The target was a putative toxin-antitoxin system toxin component of the PIN family, from the Microgenomates group.

Target sequence: MKKVFLDSSVLVAASASLTGASAYILGLCREKKIKGYISIDVINESRKNIFLKLNKKAQKRFIVFKKLANLIIVSPPNKGLIHISAKVINIKDAPILAAAIESKADFLVSLDRKDFLRPKVLEFAKPLKIILPGVFVMKYLR

Starting binder: MSEEELKKLTDEELAKEFDKFMDIMAAFLKEYAKENPNKKLTFDEEEVFKKMEELLKKAFGPRRAKYYMKIFKEQFREAIEDLQ

Co-folded model of the target and the binder:
Amino acid sequence: MKKVFLDSSVLVAASASLTGASAYILGLCREKKIKGYISIDVINESRKNIFLKLNKKAQKRFIVFKKLANLIIVSPPNKGLIHISAKVINIKDAPILAAAIESKADFLVSLDRKDFLRPKVLEFAKPLKIILPGVFVMKYLR
Amino acid sequence: MSEEELKKLTDEELAKEFDKFMDIMAAFLKEYAKENPNKKLTFDEEEVFKKMEELLKKAFGPRRAKYYMKIFKEQFREAIEDLQ
């Protein structure tokens, strides 16, 4: 069973629309076809963006995803790993990257091309594979 | 989704193709929801699936269309309810 850590961009996209790769991935987590991981930082960032910027439908979907998608909330990451992660990614995202690495997930799924999907971050995170939701579905789900 | 098909596309091309599929699905569902307001399931699912499969075959060829139809069928009921 594949283990996937979900970035806040995935939760935001899934809440904004049920017709996308992010929502499909959350559905697979709900059905226990893949194992989904998040951190408290992902939850807090997702809630902030969804409740401040998106409509009531998206807010309800977020609540439903949290309740029904069987997401595992990982322990806070090692502060030393956060510090090192901040050398390769924006300090705002360092706790999320560190949590994903420590979770022992196979993948970190993110839509954030500007921060998470940069070559330096991809190399730092190995063996954790950072990947777009659509690419994950197309390459790793059959 | 054969390994050979995957080797021919970059990650960006795969993401773009999946986005194209989702755009086709979203547009189809929006139009369907406009024509069937406040209806739960007063439509012929077989006719809906046939129409979607024809669109997907045109856009992606028959093999990819079969893969995307599986995803469409899994999401159709919830997605149409969400749009109404």

All structures and effects here were computed: a prediction of the interface, rather than an experiment, decided each outcome.

## Mutant 1: L14F, E17K, E78K, L83I

L14F and E17K lay in the binder's second helix, and E78K and L83I in its fourth. The starting design could not be placed reliably on the target, so the old residues had no known partners. The mutant ranked lower. It also lacked a dependable placement, leaving no contacts to explain the result.

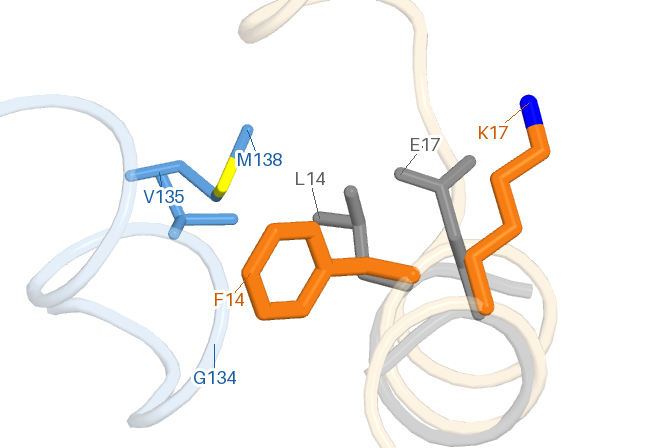
L14F and E17K near target G134, V135 and M138, with the old binder laid onto the new pose (old side chains gray, new ones orange, target residues blue). These views use one predicted model apiece and draw its polar contacts as dashes; only those that persist from model to model count as bonds in the text.

## Mutant 2: D11I, F18M, Y68I, E78W

Again from the start, D11I and F18M changed helix 2, while Y68I and E78W changed helix 4, all at positions without established contacts. Predicted binding was reduced. Trading the acidic residues for hydrophobic ones, alongside the loss of the aromatic rings at 18 and 68, produced no clear binding mode.

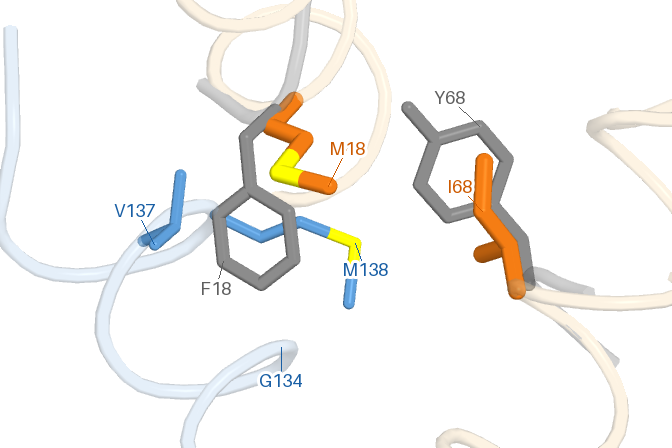
F18M and Y68I near target G134, V137 and M138, with the old binder laid onto the new pose.

## Mutant 3: A15K, Q75L

A15K put a long, positive side chain into helix 2, and Q75L removed an amide from helix 4. Neither original residue had a known partner. The pair was predicted to be harmful. Placement stayed uncertain, and the starting design remained the current lead.

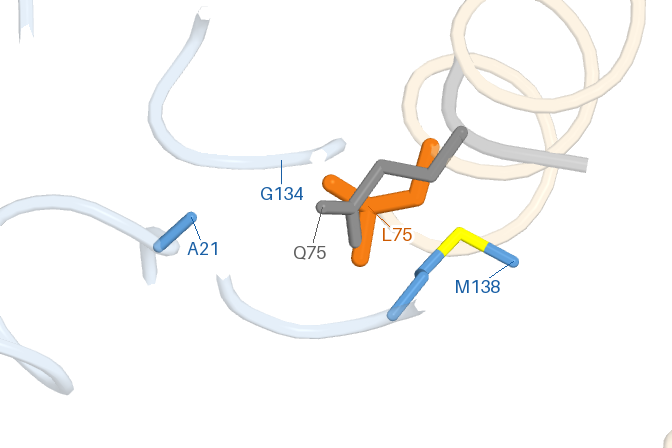
Q75L near target A21, G134 and M138, with the old binder laid onto the new pose.

## Mutant 4: M22Q, Y67F

M22Q made a helix 2 position more polar, and Y67F removed a hydroxyl from helix 4. The contacts of both old residues were unknown. Predicted binding improved, and this mutant became the current lead.

The binder now had a defined placement, with Q22 against target G20 and F67 against target V137 and M138. A plain phenyl ring plausibly suited that hydrophobic patch, since burying a hydroxyl costs it its hydrogen bonds to water. The separate effects of the substitutions were unresolved.

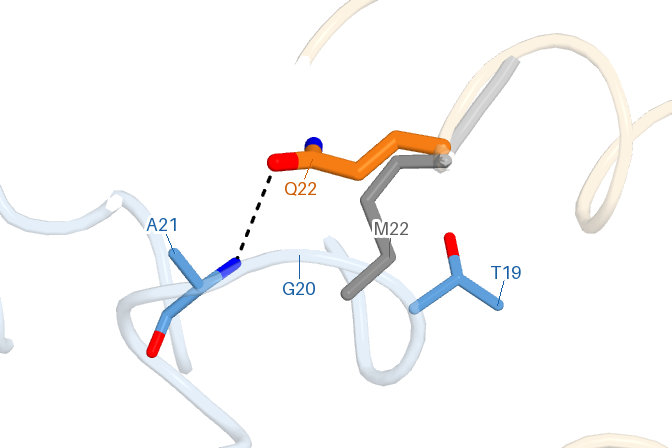
M22Q with target T19, G20 and A21.

## Mutant 5: L55I, E74D

L55I altered a helix 3 residue with no consistent reach to the target. E74D shortened a helix 4 acid that lay against target Y24 and hydrogen-bonded to it. The mutant ranked higher, and both substitutions were kept.

D74 held the same interactions, I55 stayed off the interface, and binder Y68 lost its contact with target M138. These contacts did not explain the gain.

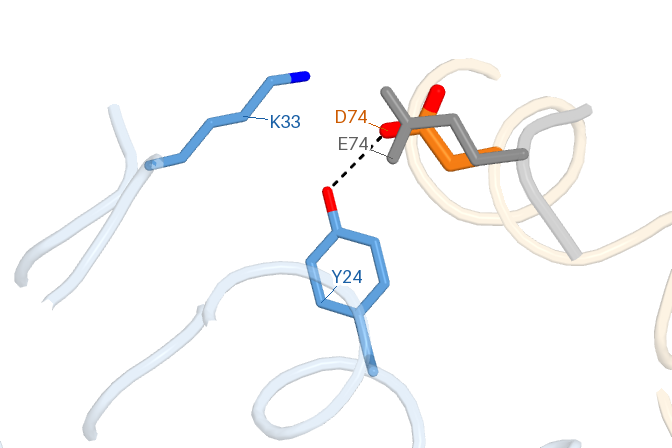
E74D with target Y24 and K33.

## Mutant 6: A26S, L83Q

Both substitutions added polarity at the rim. In helix 2, A26 had only grazed target T19, as L83 in helix 4 had grazed target K57. Predicted affinity was lower than for the current lead.

S26 formed a hydrogen bond to T19 and Q83 remained marginal, while binder E78 came away from target L18. An exposed hydrogen bond competes with water, so the new one may have been worth little.

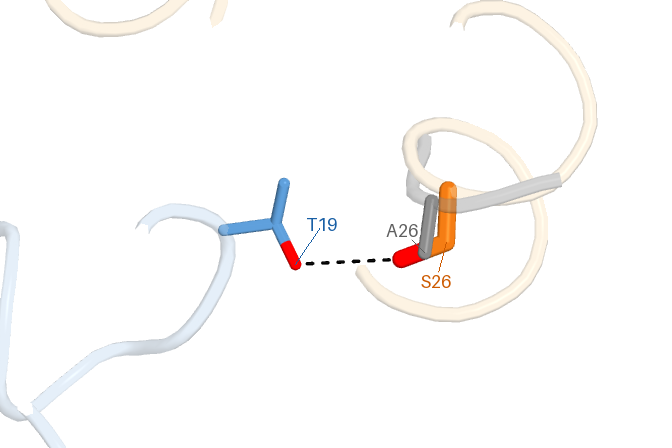
A26S with target T19.

## Mutant 7: D11E, E78M

D11E lengthened a helix 2 acid that touched target V135 and formed a salt bridge with target K139. E78M replaced a helix 4 acid that touched target L18 and paired with target R30. This mutant ranked far lower.

E11 kept only V135, and M78 met target A23 instead. Both salt bridges disappeared, as did the one from binder E12 to target R113. New contacts elsewhere, including a salt bridge from binder D82 to target K57, apparently did not compensate. Disrupted charge pairing was a possible cause, though neither substitution could be singled out.

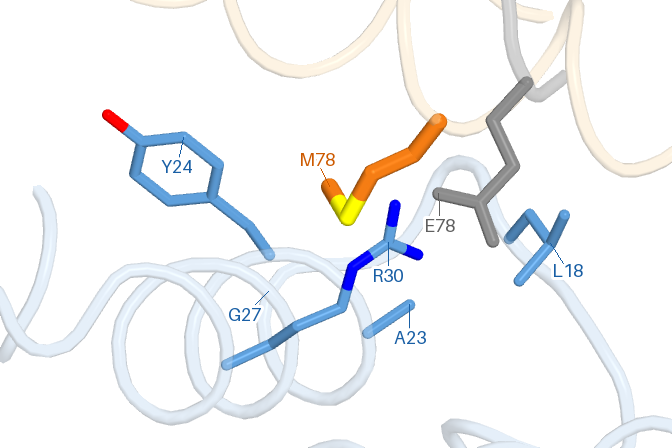
E78M with target L18, A23, Y24, G27 and R30.

## Mutant 8: D11E, Q75N

D11E, at the position facing target V135 and K139, was paired here with Q75N. In helix 4, Q75 had lain against target Y24 and hydrogen-bonded to the backbone of target L18 and G20. Predicted binding was greatly reduced.

The binder no longer settled into a reliable position. Each substitution preserved its functional group but changed its reach, suggesting that length mattered at one or both sites. Asparagine may have been too short to reach the target's loop backbone.

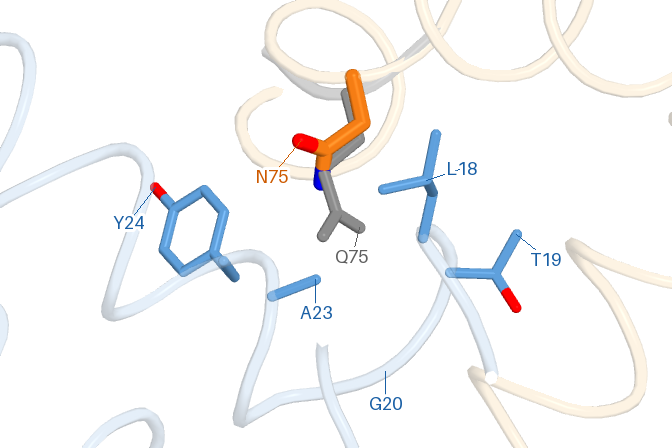
Q75N with target L18, T19, G20, A23 and Y24.

## Mutant 9: D11F, M25S

In helix 2, D11F replaced the acid paired with target K139, and M25S shrank a side chain resting on target T19. The combination was predicted to be very harmful.

No dependable complex emerged. Phenylalanine cannot form a salt bridge and serine offers little packing surface, so either loss could have contributed.

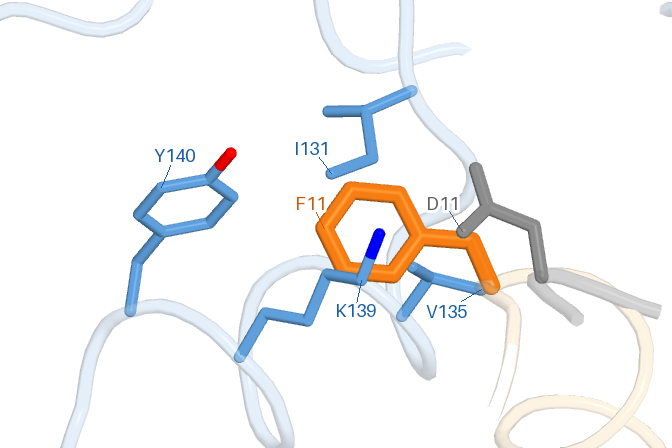
D11F near target I131, V135, K139 and Y140, with the mutant laid onto the earlier design's pose.

## Mutant 10: L6D, Q22V, M25F, D82N

Binder L6, in helix 1, had touched target K139 and R142. Q22 had met target G20 and hydrogen-bonded to the backbone of target A21, while M25 rested on target T19. D82, late in helix 4, had contacted target L18, made a backbone hydrogen bond with K57 and formed a salt bridge with R61. With all four replaced, predicted affinity was higher, and the mutant became the current lead.

D6 formed a salt bridge with R142, V22 covered T19 and G20, and F25 stayed on T19. N82 retained L18 and K57 and now hydrogen-bonded to R61. Binder R64 and Y68 reached target M138, although R64 also approached the like-charged R142. Binder D74 lost its hydrogen bond to target Y24. The gain may have come from an acid facing arginine and from nonpolar side chains covering the loop, but no substitution was tested alone.

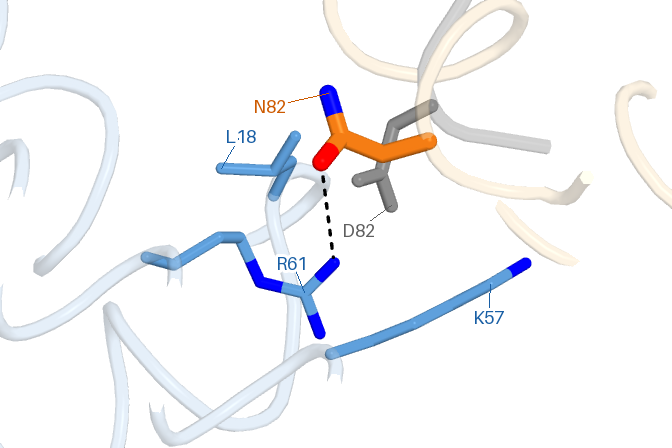
D82N with target L18, K57 and R61.

## Mutant 11: D74M, E78L

Two neighboring acids on helix 4 became hydrophobic. D74 had rested against target Y24, and E78 had touched target L18 and paired with target R30. Predicted binding improved, and both substitutions were carried forward.

M74 spread across target Y24, G27, L28 and E31, whereas L78 only brushed L18 and R30. Binder F18 also gained target G20. Methionine's flexible chain probably fitted the shallow surface around G27 better than a short acid did. The R30 salt bridge was dispensable in this setting, so its loss alone was a doubtful explanation for mutant 7.

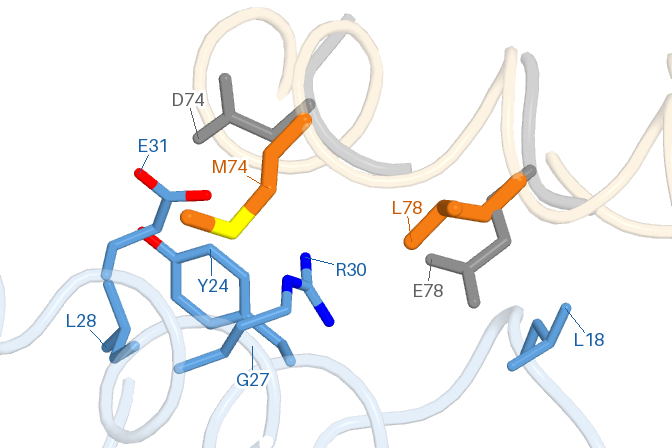
D74M and E78L with target L18, Y24, G27, L28, R30 and E31.

## Mutant 12: F18W, L29I

F18W enlarged a central helix 2 residue that contacted target G20, A21, G134, V137 and M138. L29I changed one that just reached target T19. The mutant ranked below the current lead.

W18 kept the same partners, I29 drew away from the target, and the salt bridge from binder E12 to target R113 was lost. The larger ring may have nudged the helix out of place without gaining anything in return.

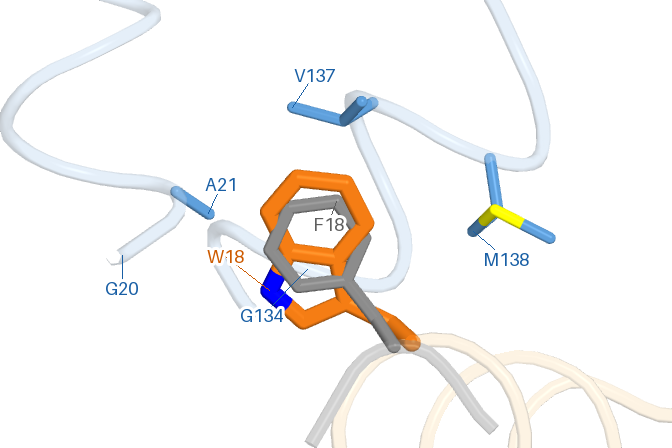
F18W with target G20, A21, G134, V137 and M138.

## Mutant 13: F67E, Y68H

These substitutions made adjacent helix 4 aromatics more polar. F67 had covered target V137, M138, L141 and R142, and Y68 had touched M138. Predicted affinity was much lower.

The binder's position became uncertain. Although R142 offered a positive charge nearby, most of this patch was hydrophobic, and burying glutamate there was probably costly. H68 may have added to the loss.

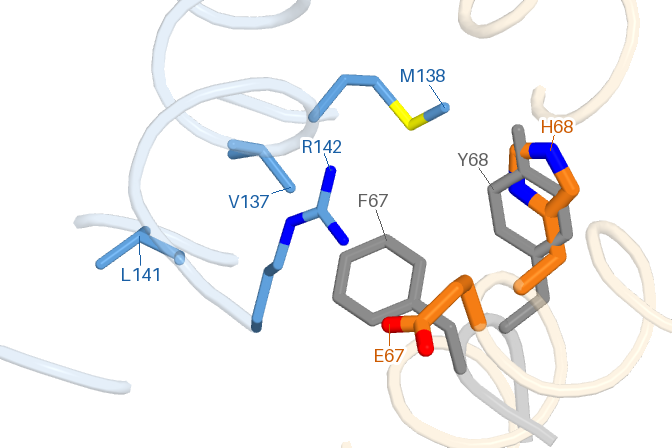
F67E and Y68H with target V137, M138, L141 and R142.

## Mutant 14: A15S, F25K

In helix 2, A15S added a hydroxyl to a residue lightly touching target V135, and F25K replaced the ring on target T19. The pair was predicted to be harmful.

S15 made only glancing contacts, while K25 stayed on T19 and hydrogen-bonded to its backbone. Elsewhere, binder Q75 shifted from target Y24 toward T19 and G20, F18 left target G20, and N82 lost its hydrogen bond to target R61. The added polar contacts, including a salt bridge from binder E81 to target R30, seemed not to repay the disturbed packing.

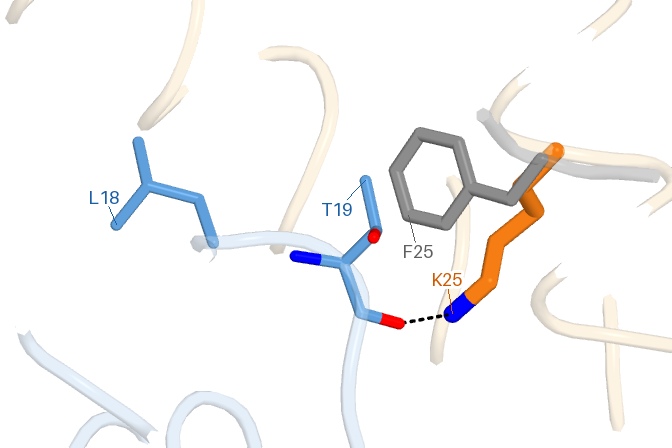
F25K with target L18 and T19.

## Mutant 15: L14G, F18M

L14G removed a helix 2 side chain lying against target M138 and K139. One turn along, F18M replaced the ring seated among target G20, A21, G134, V137 and M138. The result ranked far below the current lead.

G14 scarcely reached M138, M18 lost G20 and V137, and binder E12 no longer paired with target R113. The hydrophobic center was probably underfilled, and glycine may also have destabilized the helix.

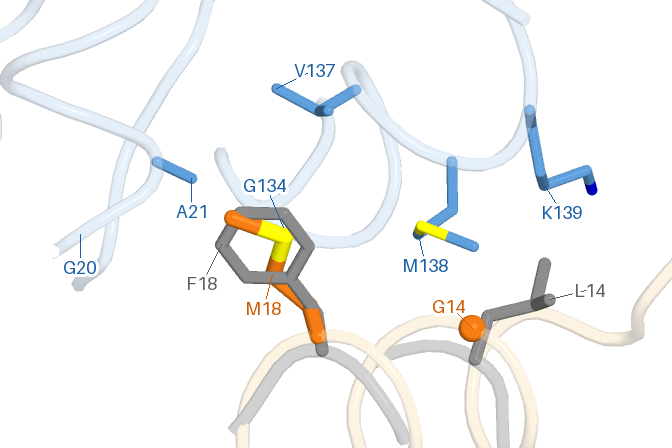
F18M and L14G with target G20, A21, G134, V137, M138 and K139.

## Mutant 16: F21I, F67L

Both substitutions exchanged a ring for a branched aliphatic side chain. F21, in helix 2, had only skimmed target T19, while F67 covered target V137, M138, L141 and R142. Predicted binding fell sharply.

L67 retained just a faint contact with L141, and I21 met M138. Binder K70 and I71 moved onto the patch, but D6 lost target R142, V22 lost target G20 and F25 lost T19. The interface appeared to have shifted, suggesting that hydrophobicity alone could not replace the shape of one or both rings.

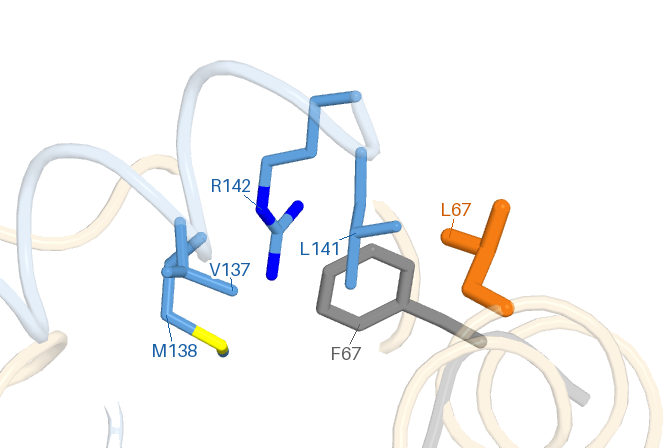
F67L with target V137, M138, L141 and R142.

## Mutant 17: D6S, D11E, E12S, F67Y

Binder D6, D11 and E12 had formed salt bridges with target R142, K139 and R113, respectively. The first and last became serine, D11 was lengthened, and F67 regained its hydroxyl over target V137, M138, L141 and R142. Predicted affinity was far lower.

Neither serine held on to the target. E11 kept its salt bridge, and Y67 kept the ring's contacts while adding a hydrogen bond to the V137 backbone. Losing the R142 and R113 pairings was the most visible explanation. However, D11E had also appeared in mutants 7 and 8, and Y67 in the starting design, so both remained suspects.

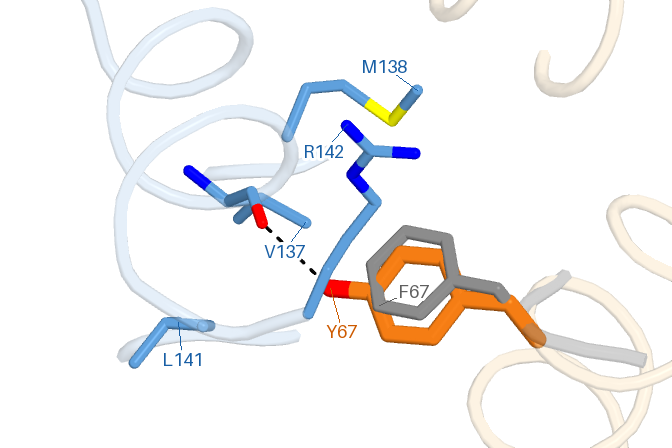
F67Y with target V137, M138, L141 and R142.

## Mutant 18: E17I, V22L

In helix 2, E17I replaced an acid at the edge of target M138, and V22L enlarged the residue on target T19 and G20. Together they were predicted to be strongly harmful.

The mutant could not be placed with confidence. Leucine may have fitted the loop poorly, but the longer glutamine had been accommodated there, so size alone was an insufficient explanation. E17I could equally have been responsible.

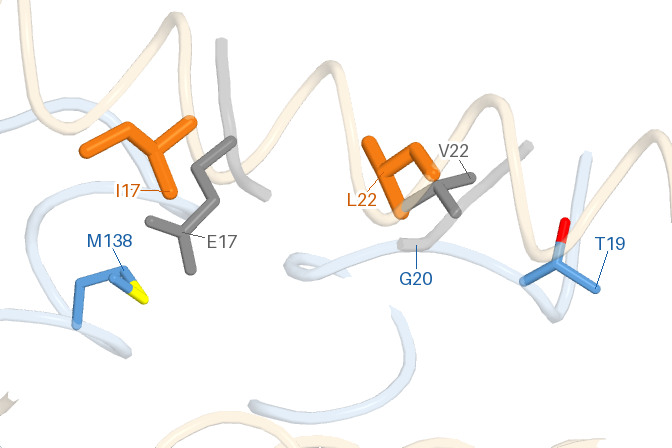
V22L and E17I with target T19, G20 and M138.

## What the predictions favored

Mutant 11 was the best design overall. It ranked far above the start, had a confidently predicted interface, and carried L6D, M22V, M25F, L55I, Y67F, E74M, E78L and D82N.

Final binder: MSEEEDKKLTDEELAKEFDKFVDIFAAFLKEYAKENPNKKLTFDEEEVFKKMEEILKKAFGPRRAKFYMKIFKMQFRLAIENLQ

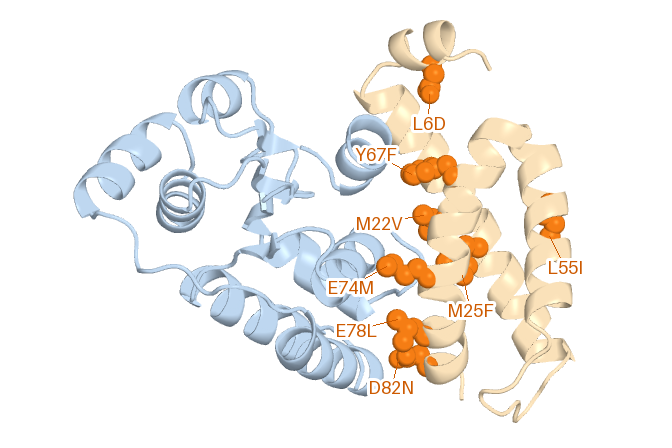
The final complex, with the target pale blue, the binder pale orange and the side chains that differ from the start as orange spheres.

Because substitutions always came in groups, preferences at single positions remained inferences. The predictions favored a hydrophobic center on helices 2 and 4, with phenylalanine at binder positions 18 and 67, flanked by L14 and Y68, covering the target surface around V137 and M138. The target's T19 and G20 loop suited nonpolar V22 and F25. Around target Y24, the favored arrangement was I71, a long hydrophobic residue at 74, and glutamine at 75 reaching the backbone of target L18.

At the edges, the predictions favored acids at binder positions 6, 11 and 12, facing target R142, K139 and R113, with aspartate at 11. A neutral amide at 82 served target K57 and R61, and position 78 did not require an acid.

Changes to avoid, by these predictions, included resizing the central rings, putting charge on the hydrophobic patch, removing the acids facing the target's basic edge, and counting on an extra hydrogen bond to make up for lost packing or salt bridges.